# Reading a nanobody interface on a plasmid stabilisation protein

The surface covered by this nanobody combines a strand near the target's N-terminus with the sides of neighbouring helical stretches, offering a mix of hydrophobic, polar and charged groups. The target is a plasmid stabilisation system protein from Avibacterium.

Target sequence: MPAKKLEVTLPAIRQLDEILSSVSDYTGSLKSSEKLNSELQKVFQRIAFLPKIGKKRDDETRELFCRHYRIVYREYDDRVEIITVIHSRRKYPLLSS

Starting nanobody: DVQLVESGGGLVQAGGSLRVSCAASGRTFIILANGWFRQAPGKEREFVAAIDTGEGNTYYADSVKGRFTISRDSAKNTVYLQMNSLKPEDTAVYYCAAALSFSEDEVSRPEEYAYWGQGTQVTVSS

Here is the predicted structure of the unmutated complex.
């Protein structure tokens, strides 16, 4: 089965930037943040292959986890969009911008 | 943003080999696919090869299958194009590109690529 087109929203990109920068700062190493990014990229592709793999939410989105990070995404007819990547301890949906 | 810089171009005799490289810098985590395109004088830019940043699946134009190999070193944020069995018809400026979306059906379309390098000249003499 061909995968759907994979897209990542601007909010999710900003969240990824924060996460990867924090991991690099905490460990003092780019190696840890590069490994996390690689794992996240693989999960994003798996979502594009199997859009219904995540737990369905009330708002027409789905979620699953990579390590301790919640990934929220939306399936469309022709694509999937990664909407949010946040630490699992953070409340979602986010009530303020 | 992302910056792409190609290197490794040059002059090579037909039947020879050459490897070109594309170093990415900046916000490289946003890249979902990397591609190589080429343009000969007076011709349209054409797709050569692509690789995704997830599982590393590769895609090739029919004209280069079996001769060219695309690969990616994620630690160096560098994409390579190994070109073997080169022909005079391979003479072109080779451009590296990066996409912020990924679809197998659209990976050969230049319109799907948001960032482009300046290009590196490959010349294959007969």
């Amino acid at each position: 089965m061909p995968a759907k087109k994979l897209e990542v929203t601007l909010p999710a990109i900003r969240q990824l930037d924060e996460i990867l920068s924090s991991v690099s700062d905490y460990t003092g190493s780019l190696k840890s943040s590069e490994k996390l990014n690689s794992e996240l990229q693989k999960v994003f592709q798996r979502i594009a292959f199997l859009p219904k793999i995540g737990k369905k939410r009330d708002d027409e989105t789905r979620e699953l986890f990579c390590r301790h990070y919640r990934i929220v995404y939306r399936e469309y007819d022709d694509r999937v969009e990664i909407i949010t990547v946040i630490h699992s301890r953070r409340k979602y949906p986010l009530l303020s911008s | 943003d992302v910056q792409l810089v190609e290197s490794g171009g040059g002059l090579v005799q037909a039947g020879g080999s050459l490897r070109v490289s594309c170093a990415a810098s900046g916000r490289t985590f946003i890249i979902l696919a990397n591609g190589w395109f080429r343009q000969a004088p007076g011709k349209e830019r054409e797709f050569v090869a692509a690789i995704d940043t997830g599982e590393g699946n590769t895609y090739y134009a029919d004209s280069v299958k079996g001769r060219f190999t695309i690969s990616r070193d994620s630690a160096k944020n560098t994409v390579y194009l190994q070109m073997n069995s080169l022909k005079p018809e391979d003479t072109a400026v080779y451009y590296c590109a990066a996409a912020l979306s990924f679809s197998e059906d659209e990976v050969s379309r230049p319109e799907e690529y948001a960032y482009w390098g300046q290009g590196t000249q490959v010349t294959v003499s007969s």

Residues are numbered sequentially along each chain, without an antibody numbering scheme. Every complex here is a computed model, and every binding outcome is a prediction drawn from such models. Each round alters the current lead, the best design so far, and substitutions always refer to the binder.

## Round 1: E55L

Glu55, in the binder's CDR2, hydrogen-bonds to target Gln45 through a backbone contact. The binder bearing E55L is predicted to stick to the target better than the starting design, and becomes the current lead. Leu55 rests against target Gln45 and Phe49, suggesting that this patch suits a hydrophobic side chain better than a carboxylate.

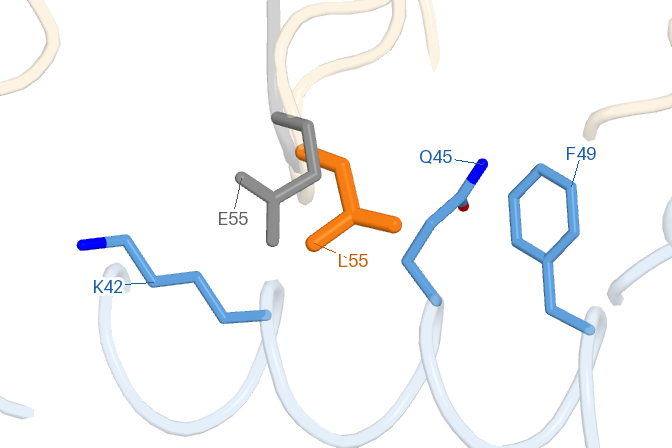
E55L near target Lys42, Gln45 and Phe49, with the old side chain gray, the new one orange and target residues blue. Dashes in these pictures mark polar contacts in a single prediction; a bond that most other predictions lack is treated as absent in the text.

## Round 2: F29T

Binder Phe29, in CDR1, lies against target Ile13, Leu16, Asp17 and Leu20, and makes a backbone hydrogen bond to Gln41. Let's talk about F29T: it hurts predicted binding severely, so Phe29 stays. The variant has no reliably modelled pose. Small, polar threonine probably cannot cover the largely hydrophobic helix face that the ring spans.

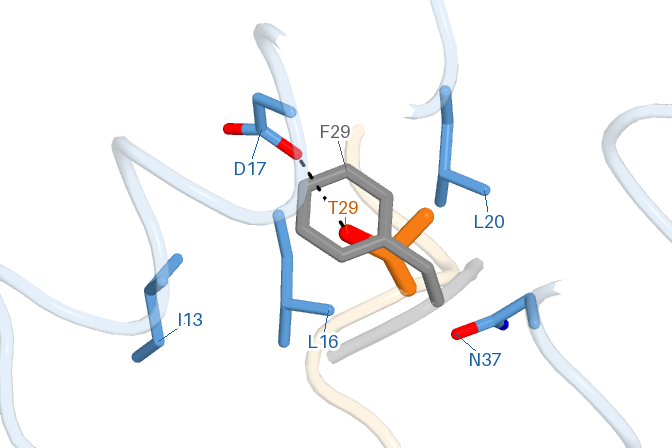
F29T beside target Ile13, Leu16, Asp17 and Leu20.

## Round 3: S101Y

Binder Ser101, in CDR3, only grazes the target strand at Lys5, Leu6 and Glu7. In terms of predicted binding, S101Y is a large step backward from the current lead and is dropped. No dependable complex emerges. One possibility is that there is too little room beside the strand for a tyrosine ring.

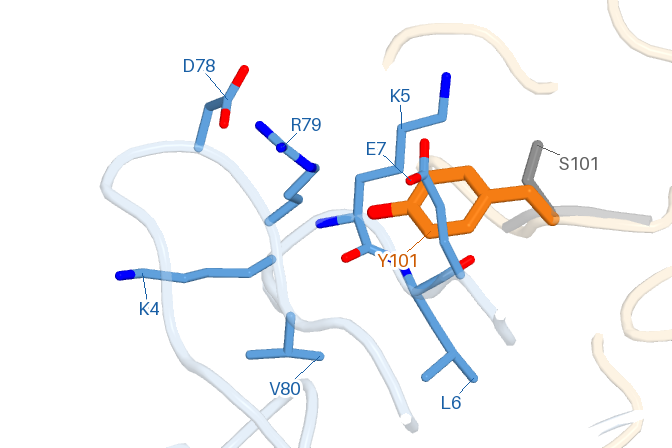
S101Y laid onto the earlier design's pose, near target Lys5, Leu6 and Glu7.

## Round 4: G54P/S101G

Binder Gly54, in CDR2, brushes target Gln41, Lys42 and Gln45, while Ser101 skims the strand. G54P/S101G probably leaves the binder holding the target far less tightly, according to the model, and is discarded. Its placement is uncertain. Proline restricts a backbone and glycine loosens one, so either could disturb its loop.

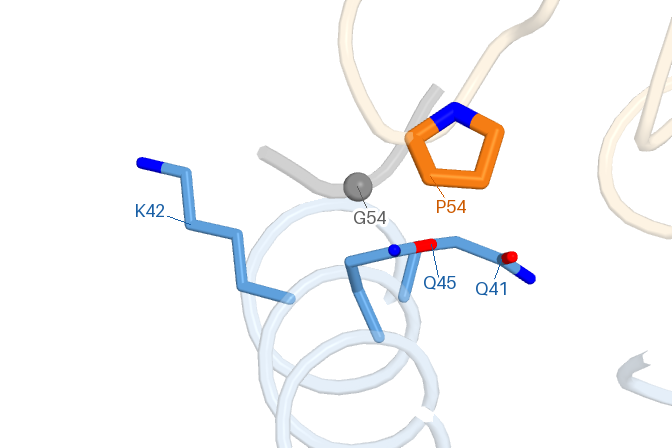
G54P beside target Gln41, Lys42 and Gln45.

## Round 5: L32V/L55T

Binder Leu32, in CDR1, contacts target Leu6 and Val8, and Leu55 contacts Gln45 and Phe49. The binder bearing L32V/L55T is expected to stick much more weakly than the current lead, so both leucines remain. The model finds no convincing arrangement. Both replacements are shorter and beta-branched and may fall short of their partners, though their effects cannot be separated.

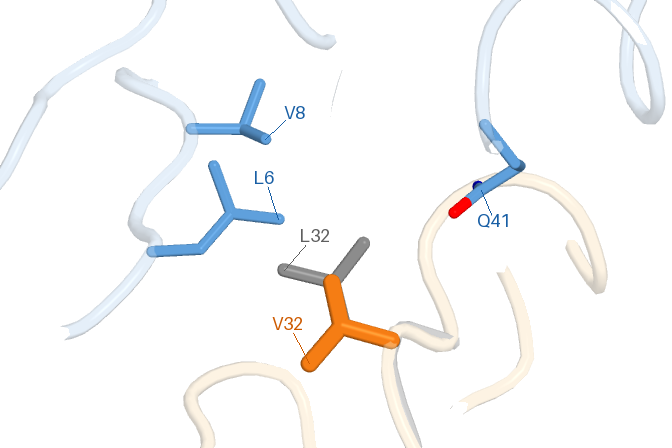
L32V laid onto the earlier design's pose, near target Leu6, Val8 and Gln41.

## Round 6: F29S/A114D

F29S removes the ring lying over target Ile13, Leu16, Asp17 and Leu20, and A114D changes a CDR3 residue with no persistent target contact. Together they sharply reduce predicted binding, and neither is kept. No trustworthy pose results. Given round 2, losing the ring could be explanation enough, which leaves the effect of Asp114 unknown.

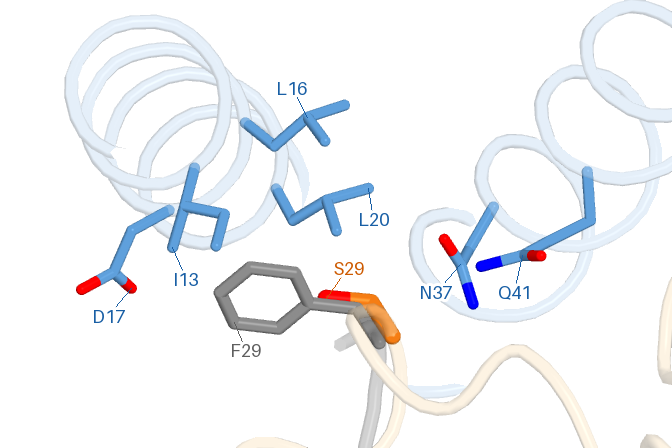
F29S laid onto the earlier design's pose, near target Ile13, Leu16, Asp17 and Leu20.

## Round 7: F29V

Valine offers a wholly nonpolar replacement for binder Phe29 on the same helix face. In terms of computed binding, F29V falls far behind the current lead and is set aside. The pose is again unresolved. Valine resembles threonine in shape but lacks its hydroxyl, so hydrophobicity alone seems insufficient without the ring's size and reach.

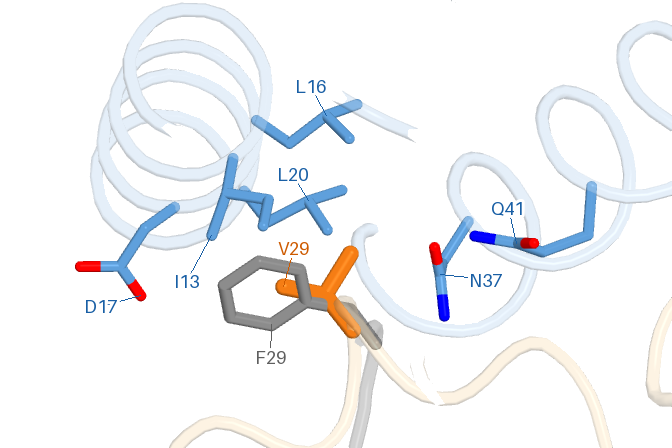
F29V beside target Ile13, Leu16, Asp17 and Leu20.

## Round 8: L55R

Binder Leu55 sits against target Gln45 and Phe49. L55R probably loosens the binder's modelled hold, and leucine is retained. Arg55 still meets Phe49 but loses Gln45, and its positive charge may be unwelcome near target Lys42. Leucine now outperforms both an acidic and a basic residue, consistent with a nonpolar preference.

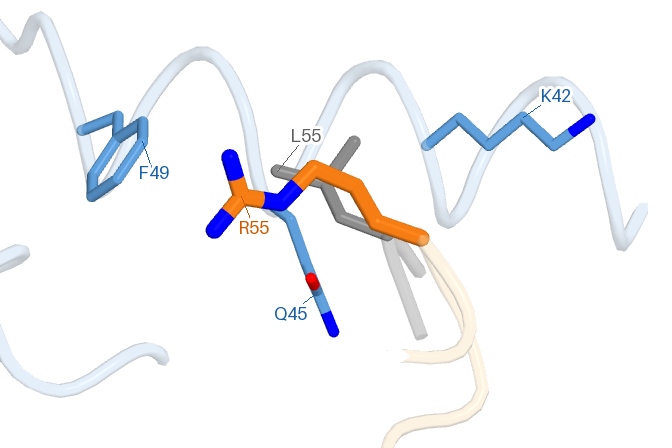
L55R beside target Lys42, Gln45 and Phe49.

## Round 9: S103L

Binder Ser103, in CDR3, touches target Lys5. The binder bearing S103L is predicted to stick better than the current lead and replaces it, carrying E55L along. Leu103 reaches target Lys4 as well as Lys5, and binder Ser101 now settles against Lys5. Lysine has a long hydrocarbon stem beneath its charge, which likely gives leucine a useful surface to cover.

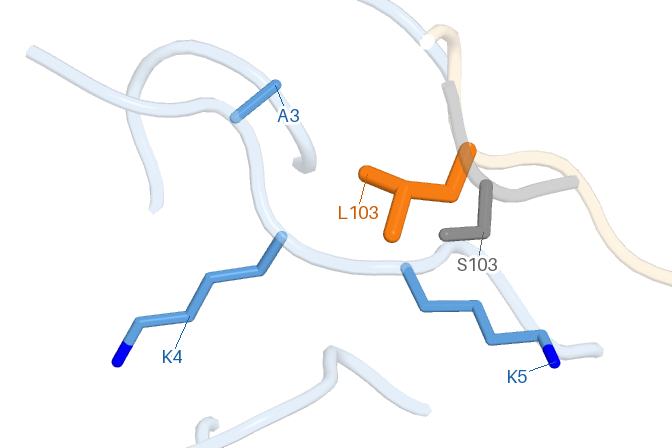
S103L beside target Ala3, Lys4 and Lys5.

## Round 10: L55F/E104P

In the current lead, binder Leu55 lies against target Lys42 and Gln45, while Glu104 in CDR3 has no lasting target contact. Consider L55F/E104P: it helps predicted binding, and both substitutions join Leu103 in the new lead.

Phe55 keeps the same partners, Pro104 lightly touches target Ala3, and a backbone hydrogen bond between binder Ile31 and target Gln41 disappears. The ring may cover its site more fully, or proline may steady CDR3. Neither is tested alone, so the credit belongs to the pair.

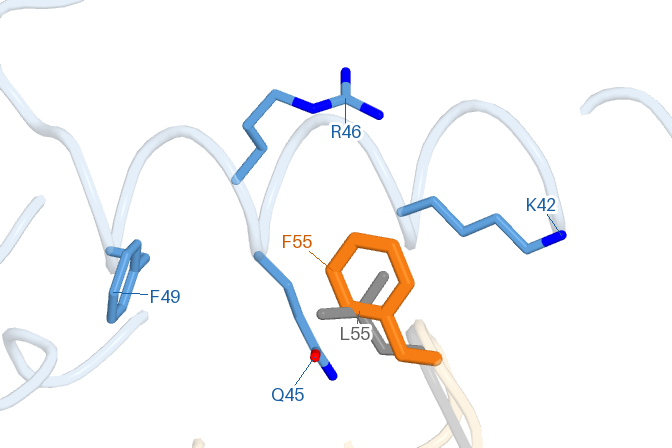
L55F beside target Lys42, Gln45, Arg46 and Phe49.

## Round 11: R27N/F29I

Binder Arg27, in CDR1, forms a salt bridge with target Asp17, next to the patch under Phe29. For predicted binding, R27N/F29I is a major setback and is not adopted.

Neutral Asn27 loses the bridge and just brushes Ile13. Ile29 keeps Leu16 and Leu20 but gives up Ile13, Asp17 and the Gln41 hydrogen bond. Binder Leu32 gains target Val8, apparently too little to offset the weakened CDR1 contacts.

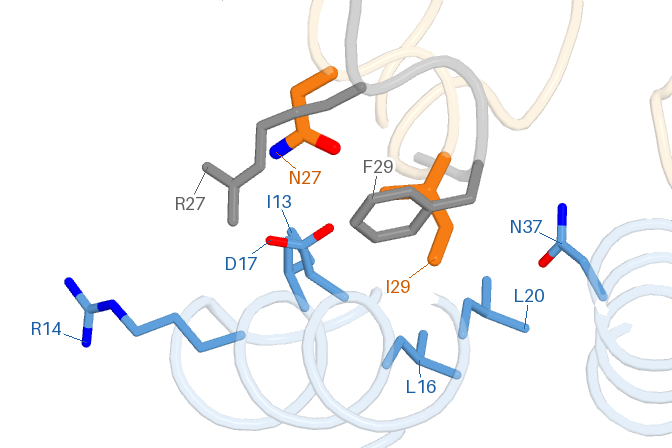
R27N/F29I beside target Ile13, Leu16, Asp17 and Leu20.

## Round 12: R27T/F102R

Binder Arg27 pairs with target Asp17. Phe102, in CDR3, hydrogen-bonds main chain to main chain with target Leu6 and leans on Gln45. In the prediction, R27T/F102R probably leaves the binder gripping far less tightly, so the lead stands. No credible pose is found. Threonine cannot form the salt bridge, and arginine puts a charge where a ring sat. Either could be responsible.

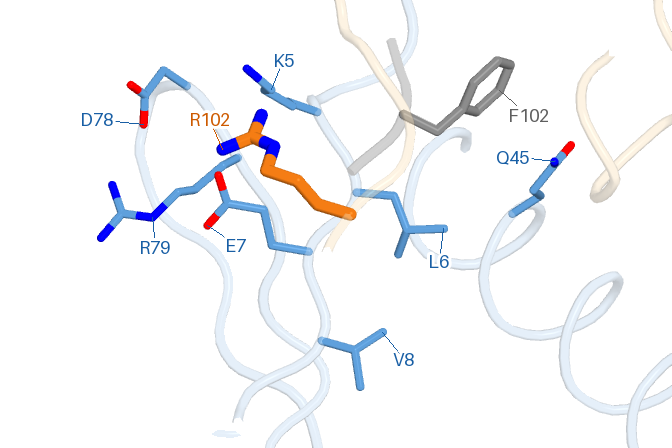
F102R laid onto the earlier design's pose, near target Lys5, Leu6, Val8 and Gln45.

## Round 13: F55Q/L100M

Binder Phe55 covers target Lys42 and Gln45, while Leu100 in CDR3 grazes Leu6. The binder bearing F55Q/L100M is computed to stick much worse than the current lead and is rejected.

Gln55 contacts Gln45 and makes a backbone hydrogen bond to it, but loses Lys42. Met100 only skims Leu6 and Ile13. The result fits a nonpolar preference at position 55, although methionine may share the blame.

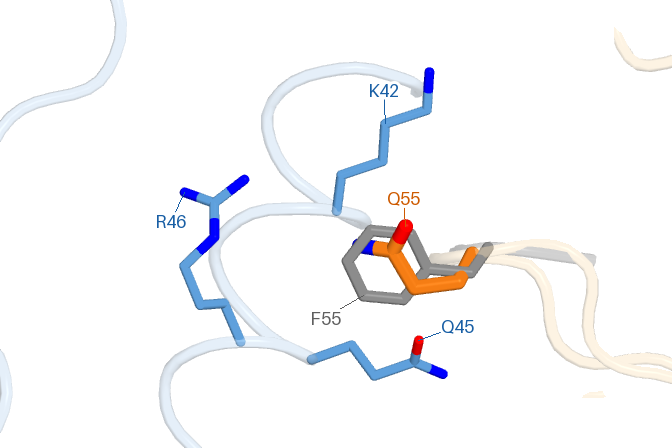
F55Q beside target Lys42, Gln45 and Arg46.

## Round 14: F29I/L32F

This pair removes the binder's ring from the Ile13 to Leu20 patch and adds one at Leu32, which touches target Leu6. F29I/L32F does heavy damage to predicted binding, and the lead is unchanged.

Ile29 contacts Leu16, Leu20 and Asn37 and keeps the Gln41 hydrogen bond, but loses Ile13 and Asp17. Phe32 reaches Leu6, Val8, Gln41 and Phe44, while binder Glu106 loses its salt bridge to target Lys5. The broader contact at position 32 does not rescue the pair, and its own worth remains unknown.

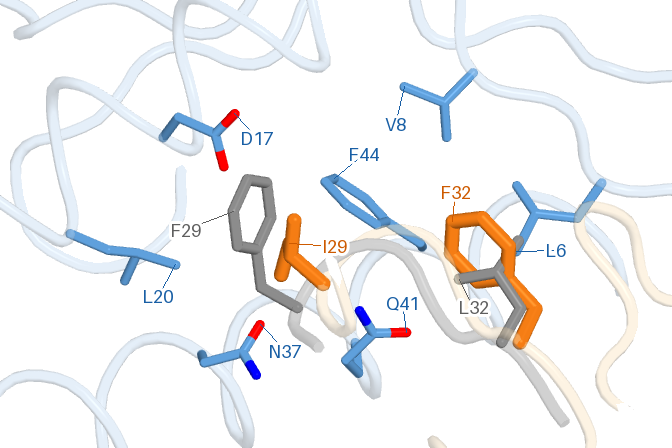
F29I/L32F among target Leu6, Val8, Leu20, Asn37, Gln41 and Phe44.

## Round 15: F29Y

F29Y adds a hydroxyl to the binder ring that spans target Ile13, Leu16, Asp17 and Leu20. In terms of predicted binding it is a step backward, though milder than with threonine or valine, and Phe29 stays.

Tyr29 keeps Leu16, Asp17, Leu20 and the Gln41 bond, and adds a hydrogen bond to Asp17, but loses Ile13. Accommodating the hydroxyl may shift the ring, costing more than the new bond returns.

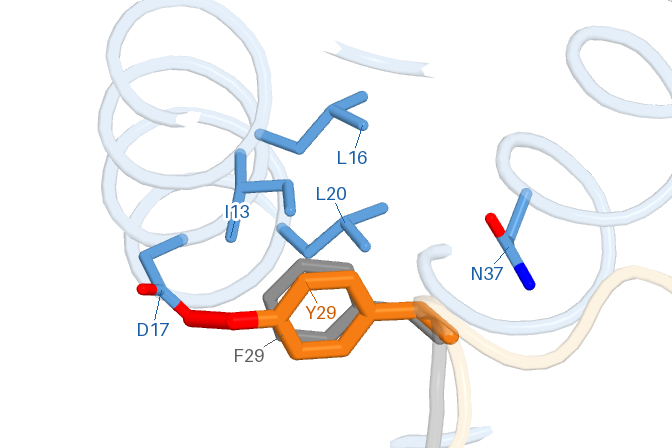
F29Y beside target Ile13, Leu16, Asp17 and Leu20.

## Round 16: L32N/G54Q

Binder Leu32 rests on target Leu6, and Gly54 lies lightly against Gln41, Lys42 and Gln45. L32N/G54Q probably weakens the modelled hold greatly, and is not carried forward. The complex cannot be placed with confidence. Asparagine may be too polar for its neighbour, or glutamine too bulky for the space glycine occupies.

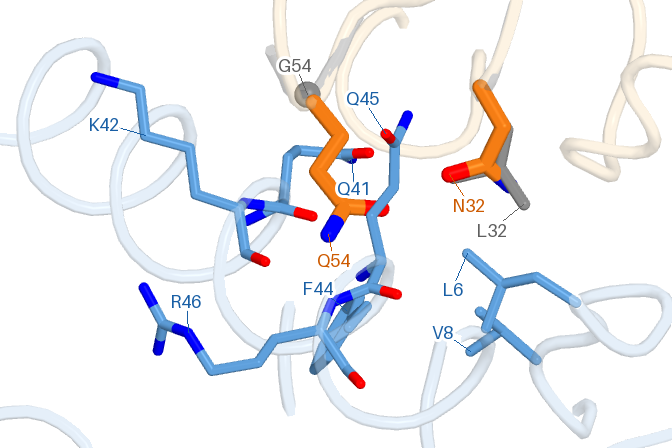
L32N/G54Q laid onto the earlier design's pose, near target Leu6, Val8, Gln41, Lys42 and Gln45.

## What the target asks of a binder

The best design is the lead from round 10, which differs from the start by E55F/S103L/E104P. It is predicted to bind far better than the starting nanobody, with a confidently modelled interface.

Final nanobody: DVQLVESGGGLVQAGGSLRVSCAASGRTFIILANGWFRQAPGKEREFVAAIDTGFGNTYYADSVKGRFTISRDSAKNTVYLQMNSLKPEDTAVYYCAAALSFLPDEVSRPEEYAYWGQGTQVTVSS

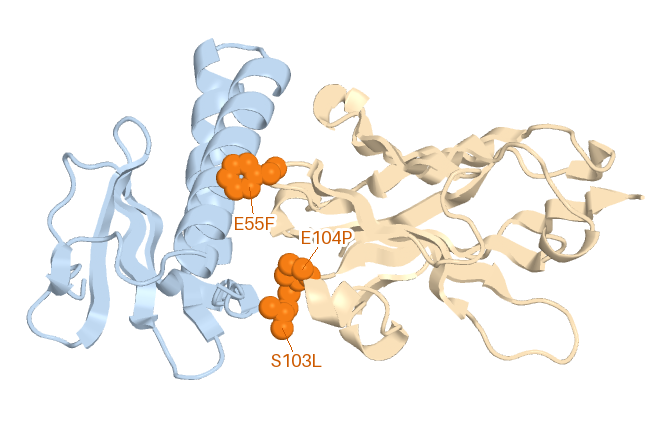
The whole final complex, with the target pale blue, the binder pale orange and side chains that differ from the start as orange spheres.

In CDR1, the predictions most clearly favor phenylalanine at binder position 29, spanning target Ile13, Leu16, Asp17 and Leu20. Around it, Arg27 pairs with target Asp17, Ile30 covers Ile13 and Leu32 meets Leu6. Changes at 27 and 32 come only in pairs, so the case for keeping those residues is weaker.

In CDR2, they favor a sizeable hydrophobic residue at 55 against target Lys42 and Gln45: leucine, or phenylalanine alongside Pro104. Binder Asp52 and Thr53 hydrogen-bond to target Gln45 and Gln41, respectively, though neither is tested.

In CDR3, they favor leucine at 103 over target Ala3, Lys4 and Lys5, with serine retained at 101. Binder Phe102 bonds to the main chain of target Leu6, and the untested Glu106 and Glu112 form salt bridges with Lys5.

The predictions argue against shrinking or hydroxylating the ring at 29, placing charge at 55 or putting tyrosine at 101, and more tentatively against replacing Gly54. Overall they favor added nonpolar coverage at 55 and 103, with the existing ring, hydrogen bonds and salt bridges preserved.